The target was a TPM domain-containing protein from Chitinophagaceae. Its site consisted of an exposed β-strand flanked by helices and loops.

Target sequence: MFSLFGGTKKFFSDEEQANIINAIRNAEKATSGEIRIYVESKNPYVDPIERAKEIFFNLKMQQTEHRNAVILYLATRHREIALFGDEGIYKALGKEFWEAEINHLVKDFSHIDLTGGIVECIEHVGQALKEKFPFEKDVDKNELPDNIVFGN

Starting minibinder, 92 residues: MRSREEILAEIERLVDEAERTGDLRVLRRVLDRALELADDPEAAEILAELFRRRLPGYFENAEVVNGVLVLFPKSASRESGGVAARLAFFPR

Backbone model:
């Protein structure tokens, strides 16, 4: 089924989507962790973390062996972002890591480089995942289905 | 088209209501009105101060980054979690 023009899928150009997908795939090569981005128009709640967490569990992202999946959430019309990690990766990285990443995203957004900021965030999360949860050849599989998930 | 001053006055009335009621739907309306002024540097400074002063139960911080109001929602998680920002500029 083909999407109509407009909506959140149109928010990123084909080239921008490819860059984000490639960044996720590259990050995941070195780790057992998974990274996903979810994009929708409006947050149905007030707290974007609450929405990101709901989506995280609806996408079954808690099903990694080491509880180390990460979701980046965007509500494009509300201009909201959230970076949410499962208990394994959240405990491993500490509060300062998460605060630094959101501050980087805010800074990059204000320089009119949204996609570059997202790719950089994915690379930082990927490096942290590589250090804390390195890839294990004999047991690791791609445990989650999609790199970018669009809502409406 | 409503002026900056009219929108700010509505925001202040909604903040009063949000404080009085604790109703998150009213807070959602505050944020929707603030978004209309998010790219107005003068309004952004006024709103950052207002939200820091009047809504500390909802926000870890409010600041202006390159003329844009940025709100950092207060969230708590014991075992998993994350961070968020609101009203960040999206260049589209």
């Amino acid at each position: 089924m083909f999407s109509l023009f407009g909506g959140t899928k149109k928010f990123f150009s084909d080239e921008e989507q490819a860059n984000i997908i490639n960044a996720i795939r590259n990050a995941e090569k070195a780790t057992s962790g998974e990274i996903r981005i979810y994009v929708e128009s409006k947050n149905p709640y007030v707290d974007p973390i609450e929405r990101a967490k709901e989506i995280f569990f609806n996408l079954k992202m808690q099903q990694t062996e080491h509880r180390n999946a990460v979701i980046l959430y965007l509500a494009t019309r509300h201009r909201e972002i959230a970076l949410f990690g499962d208990e394994g990766i959240y405990k491993a990285l500490g509060k300062e890591f998460w605060e630094a990443e959101i501050n980087h995203l805010v800074k990059d957004f204000s320089h009119i480089d949204l996609t570059g900021g997202i790719v950089e965030c994915i690379e930082h999360v990927g490096q942290a995942l590589k250090e804390k949860f390195p890839f294990e050849k004999d047991v690791d599989k791609n445990e989650l289905p999609d790199n970018i998930v669009f809502g409406n | 088209m409503r002026s900056r001053e009219e929108i700010l006055a509505e925001i202040e009335r909604l903040v009063d209501e949000a404080e009085r009621t604790g109703d998150l739907r009213v807070l959602r309306r505050v944020l929707d009105r603030a978004l209309e002024l998010a790219d107005d540097p003068e309004a952004a400074e006024i709103l950052a101060e207002l939200f820091r002063r009047r809504l500390p139960g909802y926000f870890e911080n409010a600041e202006v980054v390159n003329g844009v109001l940025v709100l950092f929602p207060k969230s708590a998680s014991r075992e998993s979690g994350g961070v968020a920002a609101r009203l960040a500029f999206f260049p589209r």

All structures and binding effects described here came from computation, and none was measured. In the starting model, binder Gly81, Val83, Ala85 and Leu87 formed backbone hydrogen bonds with target Gly85, Leu83, Ile81 and Arg79, respectively. The binder's second helix lay against target Val46 and His78, and its tail reached target Phe11 and Glu16.

The first design, D39E+S75L, altered binder loop residues Asp39, which formed a salt bridge with target Arg79, and Ser75, which had no stable target contact. With both mutations introduced, predicted binding weakened greatly. The binder could not be placed reliably, so neither mutation could be singled out, and the starting design remained the running best.

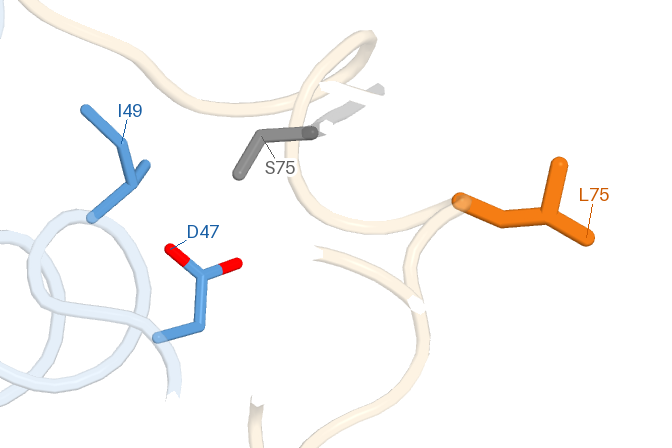
S75L overlaid on the earlier pose, with the old side chain in gray, the new one in orange, and target Asp47 and Ile49 in blue. Only one of the repeated predictions is pictured each time, with dashes for its possible hydrogen bonds; the description keeps to bonds found in a majority of the models.

N61E replaced an asparagine in the binder's first strand that made no lasting contact with the target. After this mutation, the binder was predicted to hold on more tightly than the running best, and N61E was carried forward. Glu61 also lacked a partner, but binder Phe72 gained packing against target Ile102, and binder Leu87 a hydrogen bond to target Arg79. The effect was presumably indirect.

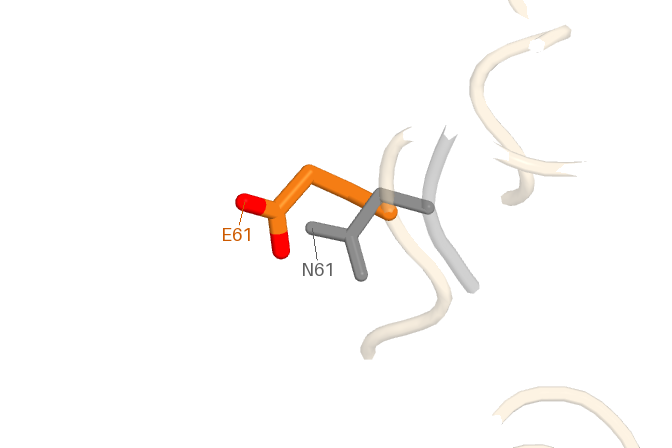
N61E, with no target residue near enough to be drawn.

A85I changed third-strand Ala85, which paired with the backbone of target Ile81 and rested against that residue. The computed verdict was an impaired binder. Ile85 touched target Ile102 instead, and binder Leu87 lost its backbone pairing with target Arg79 while binder Phe89 gained one. The branched side chain may have been too bulky to preserve the strand alignment.

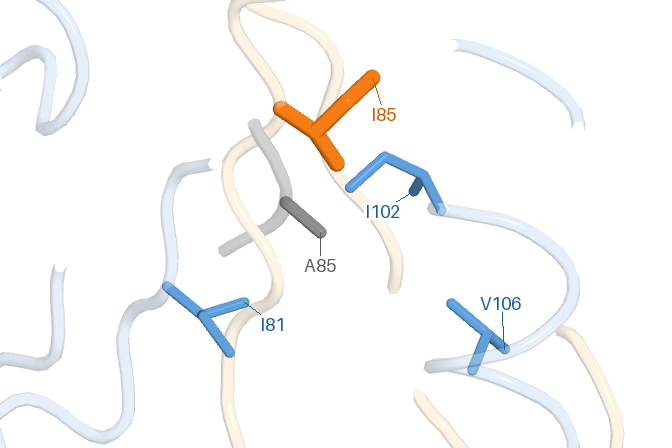
A85I with target Ile81, Ile102 and Val106.

A76I+R92H changed binder Ala76, a loop residue without a regular partner, and terminal Arg92, which lay against target Phe11, hydrogen-bonded to its backbone and formed a salt bridge with target Glu16. When these were introduced, modelled binding weakened. Ile76 only grazed target Glu50, and His92 target Arg79, and the backbone pairing of binder Leu87 was lost. Removing the arginine was a plausible cause, although it was not isolated here.

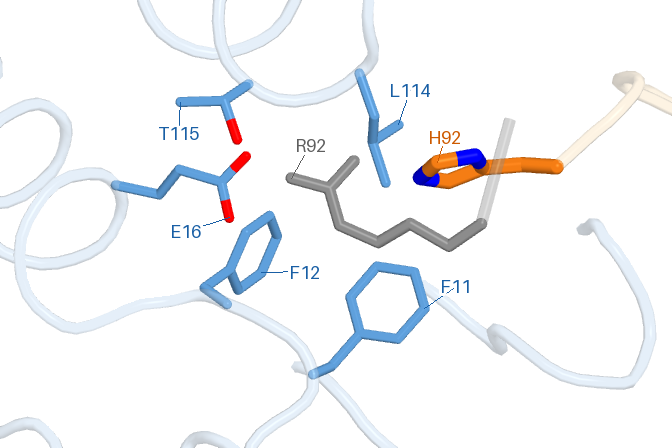
R92H with target Phe11, Phe12, Glu16, Leu114 and Thr115.

R28H+F90L altered the binder's second helix and tail. Arg28 had engaged target Glu80 by a salt bridge, His78 by packing and the Tyr45 backbone by a hydrogen bond, while binder Phe90 sat among target Leu74, Thr76, Arg79, Ile81 and Phe109. Afterwards, the binder was predicted to hold on far more loosely than the running best. No dependable pose emerged; loss of the charge, the phenyl ring or both could have been responsible.

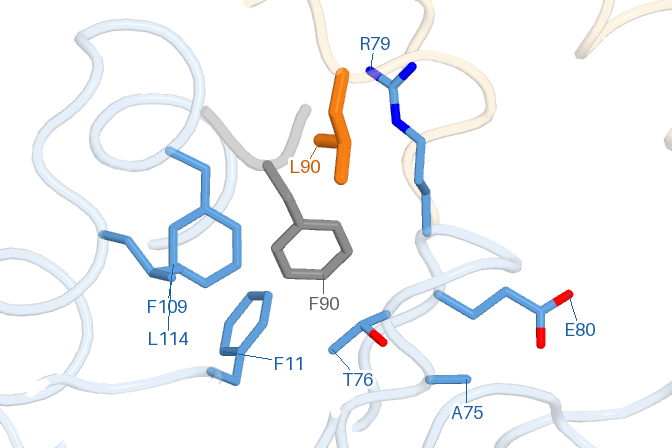
F90L overlaid on the earlier pose, with target residues including Phe11, Thr76, Arg79 and Phe109.

R86F replaced third-strand Arg86, which contacted target Val46, Pro48 and Glu80, with a hydrogen bond to the Val46 backbone and a salt bridge to Glu80. The predicted verdict was an improved binder, and R86F joined N61E in the running best. Phe86 retained packing against target Pro48 and Glu80, although binder Leu87 gave up its added hydrogen bond. An aromatic face against proline apparently suited this spot better than the arginine's polar bonds.

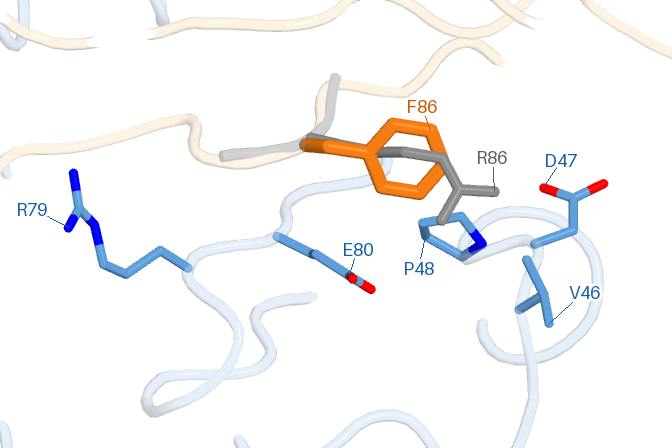
R86F with target Val46, Asp47, Pro48, Arg79 and Glu80.

L27D+F90M changed binder Leu27, which leaned on target Val46 from the second helix, and Phe90, which now lay against target Ser110. Once both were introduced, computed binding weakened sharply. Asp27 made no persistent contact, Met90 touched target His111, and binder Phe72 left target Ile102. A carboxylate probably substituted poorly for leucine beside a valine, but the methionine could also have contributed.

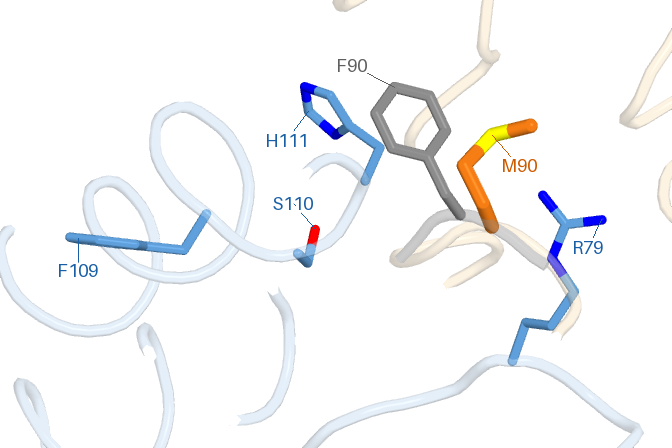
F90M with target Arg79, Phe109, Ser110 and His111.

V83P replaced third-strand Val83, which paired with the backbone of target Leu83 and nestled against target Trp98, Glu99 and Ile102. After the mutation, the modelled hold was much looser than that of the running best. The binder shifted, and Pro83 touched target Phe84 instead. Proline has no backbone NH to donate, so it likely disrupted strand pairing as well as the valine's packing.

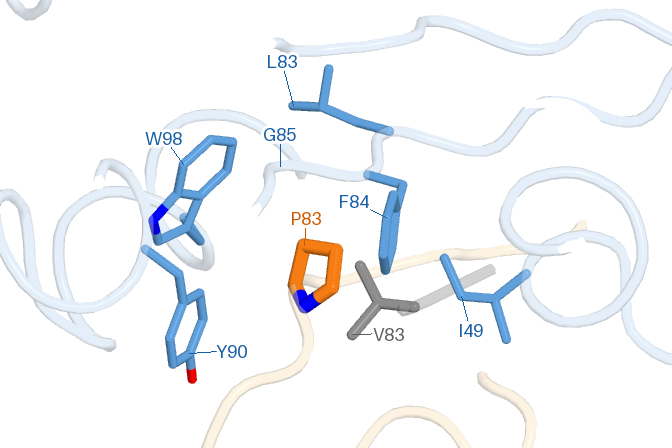
V83P with target residues including Leu83, Phe84, Gly85 and Trp98, the old binder overlaid on the new pose.

R92W exchanged the binder's terminal arginine, the partner of target Phe11 and Glu16, for tryptophan. The design was judged an impaired binder in the prediction. Trp92 packed against target Phe11, Leu74, Thr76, Arg79 and Leu114 and hydrogen-bonded to the Thr76 backbone. However, the pose moved, costing binder Asp39 its salt bridge and binder Gly81 its backbone pairing. The added packing seemingly did not repay the lost polar contacts.

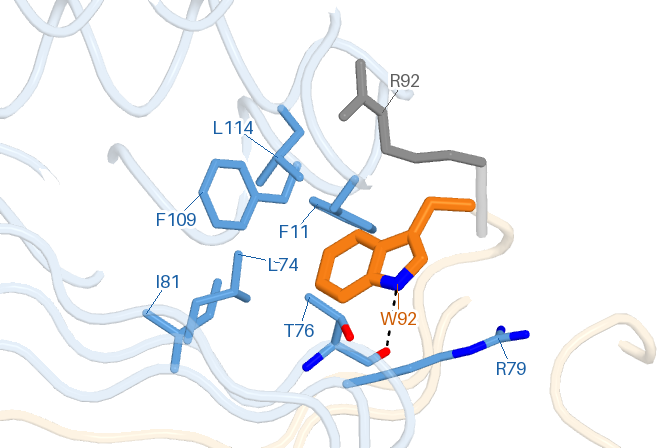
R92W with target residues including Phe11, Leu74, Thr76, Arg79 and Leu114.

R92L substituted leucine for the same arginine beside target Phe11 and Glu16. With leucine introduced, binding was expected to weaken. Leu92 rested on target Arg79, the pose shifted, and binder Gly81 and Val83 lost their backbone pairing. Together with the histidine and tryptophan designs, this suggested that a long, positive side chain reaching target Glu16 helped to position the binder.

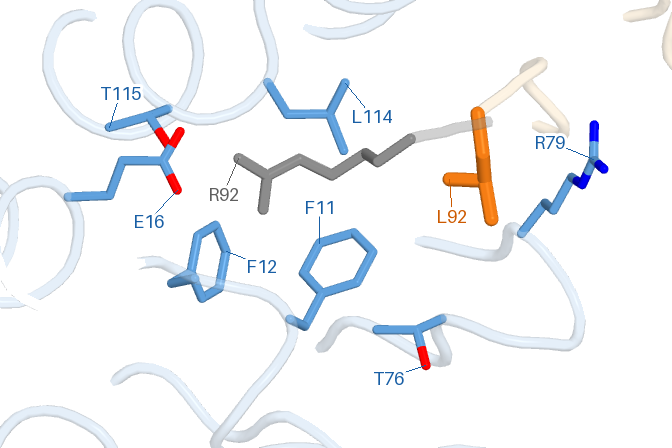
R92L with target residues including Phe11, Glu16, Arg79 and Leu114.

R25Y changed second-helix Arg25, which had no consistent target contact. After this mutation, the binder was predicted to grip more loosely than the running best. Tyr25 found no partner either, and binder Asn66 lost a hydrogen bond to target His111. The local contacts did not explain the result.

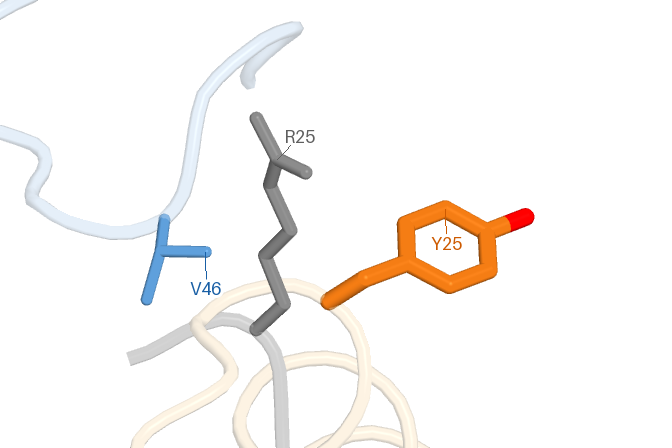
R25Y with target Val46.

R78S replaced binder loop residue Arg78, whose positive charge lay near that of target Lys95. The computed verdict was an equivalent binder, and the mutation was not kept. Ser78 made no stable contact. Any repulsion it relieved was probably small, as is common between flexible, solvated side chains.

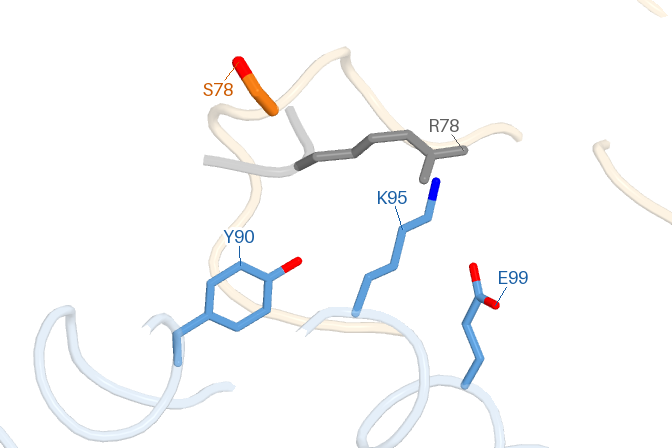
R78S with target Tyr90, Lys95 and Glu99.

A76N+F90Y changed binder loop residues Ala76, which had no settled contact, and Phe90, which lay against target Ser110. When both were introduced, predicted binding improved, and this design became the running best. Asn76 only brushed target Ile49 and Glu99, as binder Tyr90 did target Arg79 and Ser110, but binder Ser75 gained a hydrogen bond to target Asp47. A better-placed loop may have helped, although the contributions of the mutations could not be separated here.

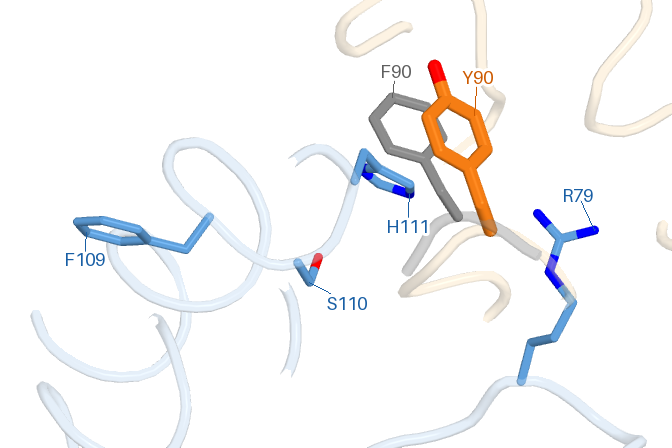
F90Y with target Arg79, Phe109, Ser110 and His111.

D39H replaced the binder loop aspartate that formed a salt bridge with target Arg79. Afterwards, the binder was predicted to hold on about as tightly as the running best, which was retained. His39 hydrogen-bonded to the same arginine, while the backbone of binder Phe89 lost its bond to it. A neutral polar partner appeared sufficient at this position.

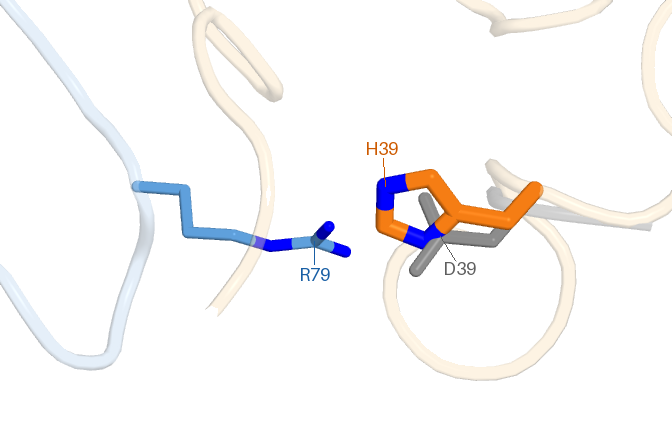
D39H with target Arg79.

L35K changed second-helix Leu35, which lay against target His78 and Arg79. The modelled verdict was an equivalent binder, and leucine stayed. Lys35 still touched target Arg79 and added a hydrogen bond to the backbone of target Arg77. Its aliphatic stem and new bond may have offset the lost His78 contact.

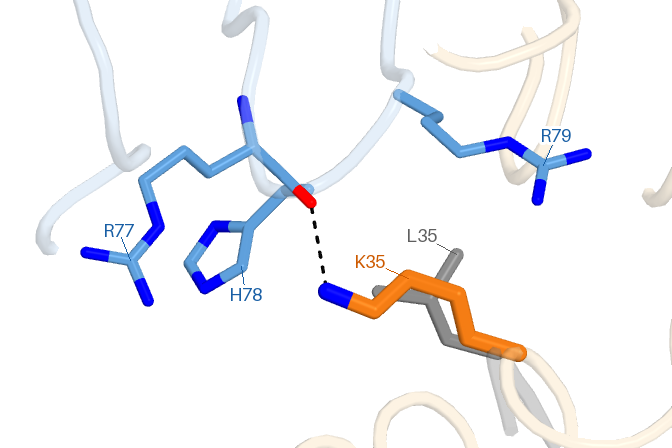
L35K with target Arg77, His78 and Arg79.

F89Y added a hydroxyl to binder tail residue Phe89, which by then sat among target Phe11, Leu74, Thr76, Arg79, Ile81 and Leu114, its backbone bonded to Arg79. With tyrosine introduced, predicted binding stayed about the same, and the running best was unchanged. Tyr89 kept that bond and the packing against target Phe11, Arg79 and Leu114 but lost the rest. The patch apparently tolerated either ring.

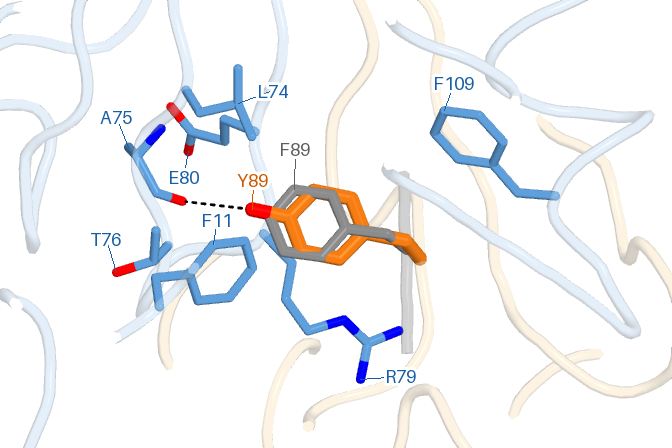
F89Y with target residues including Phe11, Leu74, Thr76 and Arg79.

N76Q lengthened binder loop residue Asn76, which lightly touched target Ile49 and Glu99. After this mutation, the computed hold was looser than that of the running best. Gln76 had no lasting contact, and the hydrogen bond from binder Ser75 to target Asp47 disappeared. This suggested that the shorter amide mattered by supporting the loop's shape.

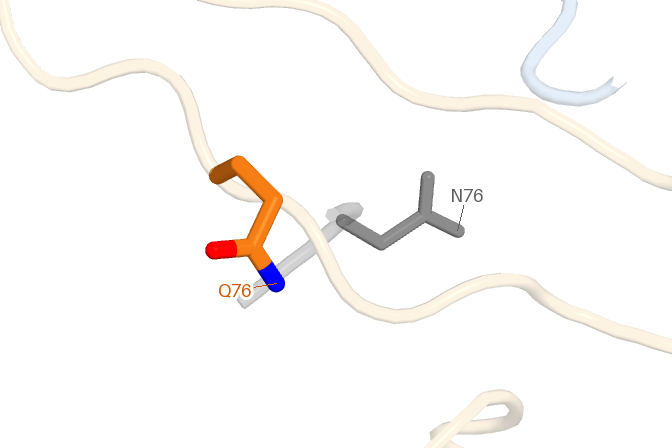
N76Q, the old binder overlaid on the new pose, with no target residue near enough to be drawn.

The best design overall was N61E+A76N+R86F+F90Y. It was predicted to bind far better than the starting design, and its interface was modelled with confidence.

Final sequence: MRSREEILAEIERLVDEAERTGDLRVLRRVLDRALELADDPEAAEILAELFRRRLPGYFEEAEVVNGVLVLFPKSNSRESGGVAAFLAFYPR

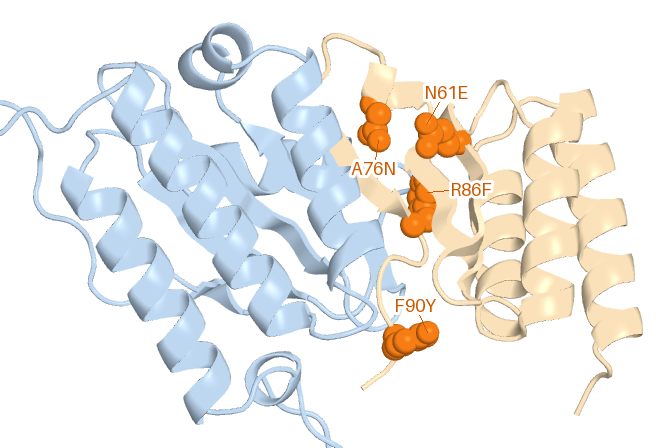
The final complex, with the target in pale blue, the binder in pale orange and side chains that differ from the start as orange spheres.

Taken together, the predictions favored a binder whose residues 81 to 88 paired with the target backbone from Arg79 to Gly85. Along that stretch they preferred valine to proline at binder position 83, a small side chain at 85, and an aromatic ring at 86 against target Pro48. Around it, binder Phe72 covered target Ile102 and Val106, phenylalanine or tyrosine at 89 met target Phe11 and Leu114, and arginine at 92 reached target Glu16. Asparagine was favored at binder position 76, as was glutamate at 61 despite its lack of direct contact. Binder Leu27, Arg28, Ser75 and an aromatic residue at 90 also seemed worth keeping, on the weaker evidence of paired mutations, whereas positions 35 and 39 accepted substitutes that still engaged target Arg79. The predictions disfavored tyrosine at 25, hydrophobic replacements for the terminal arginine, and mutations that disturbed the strand pairing, even when they added packing elsewhere.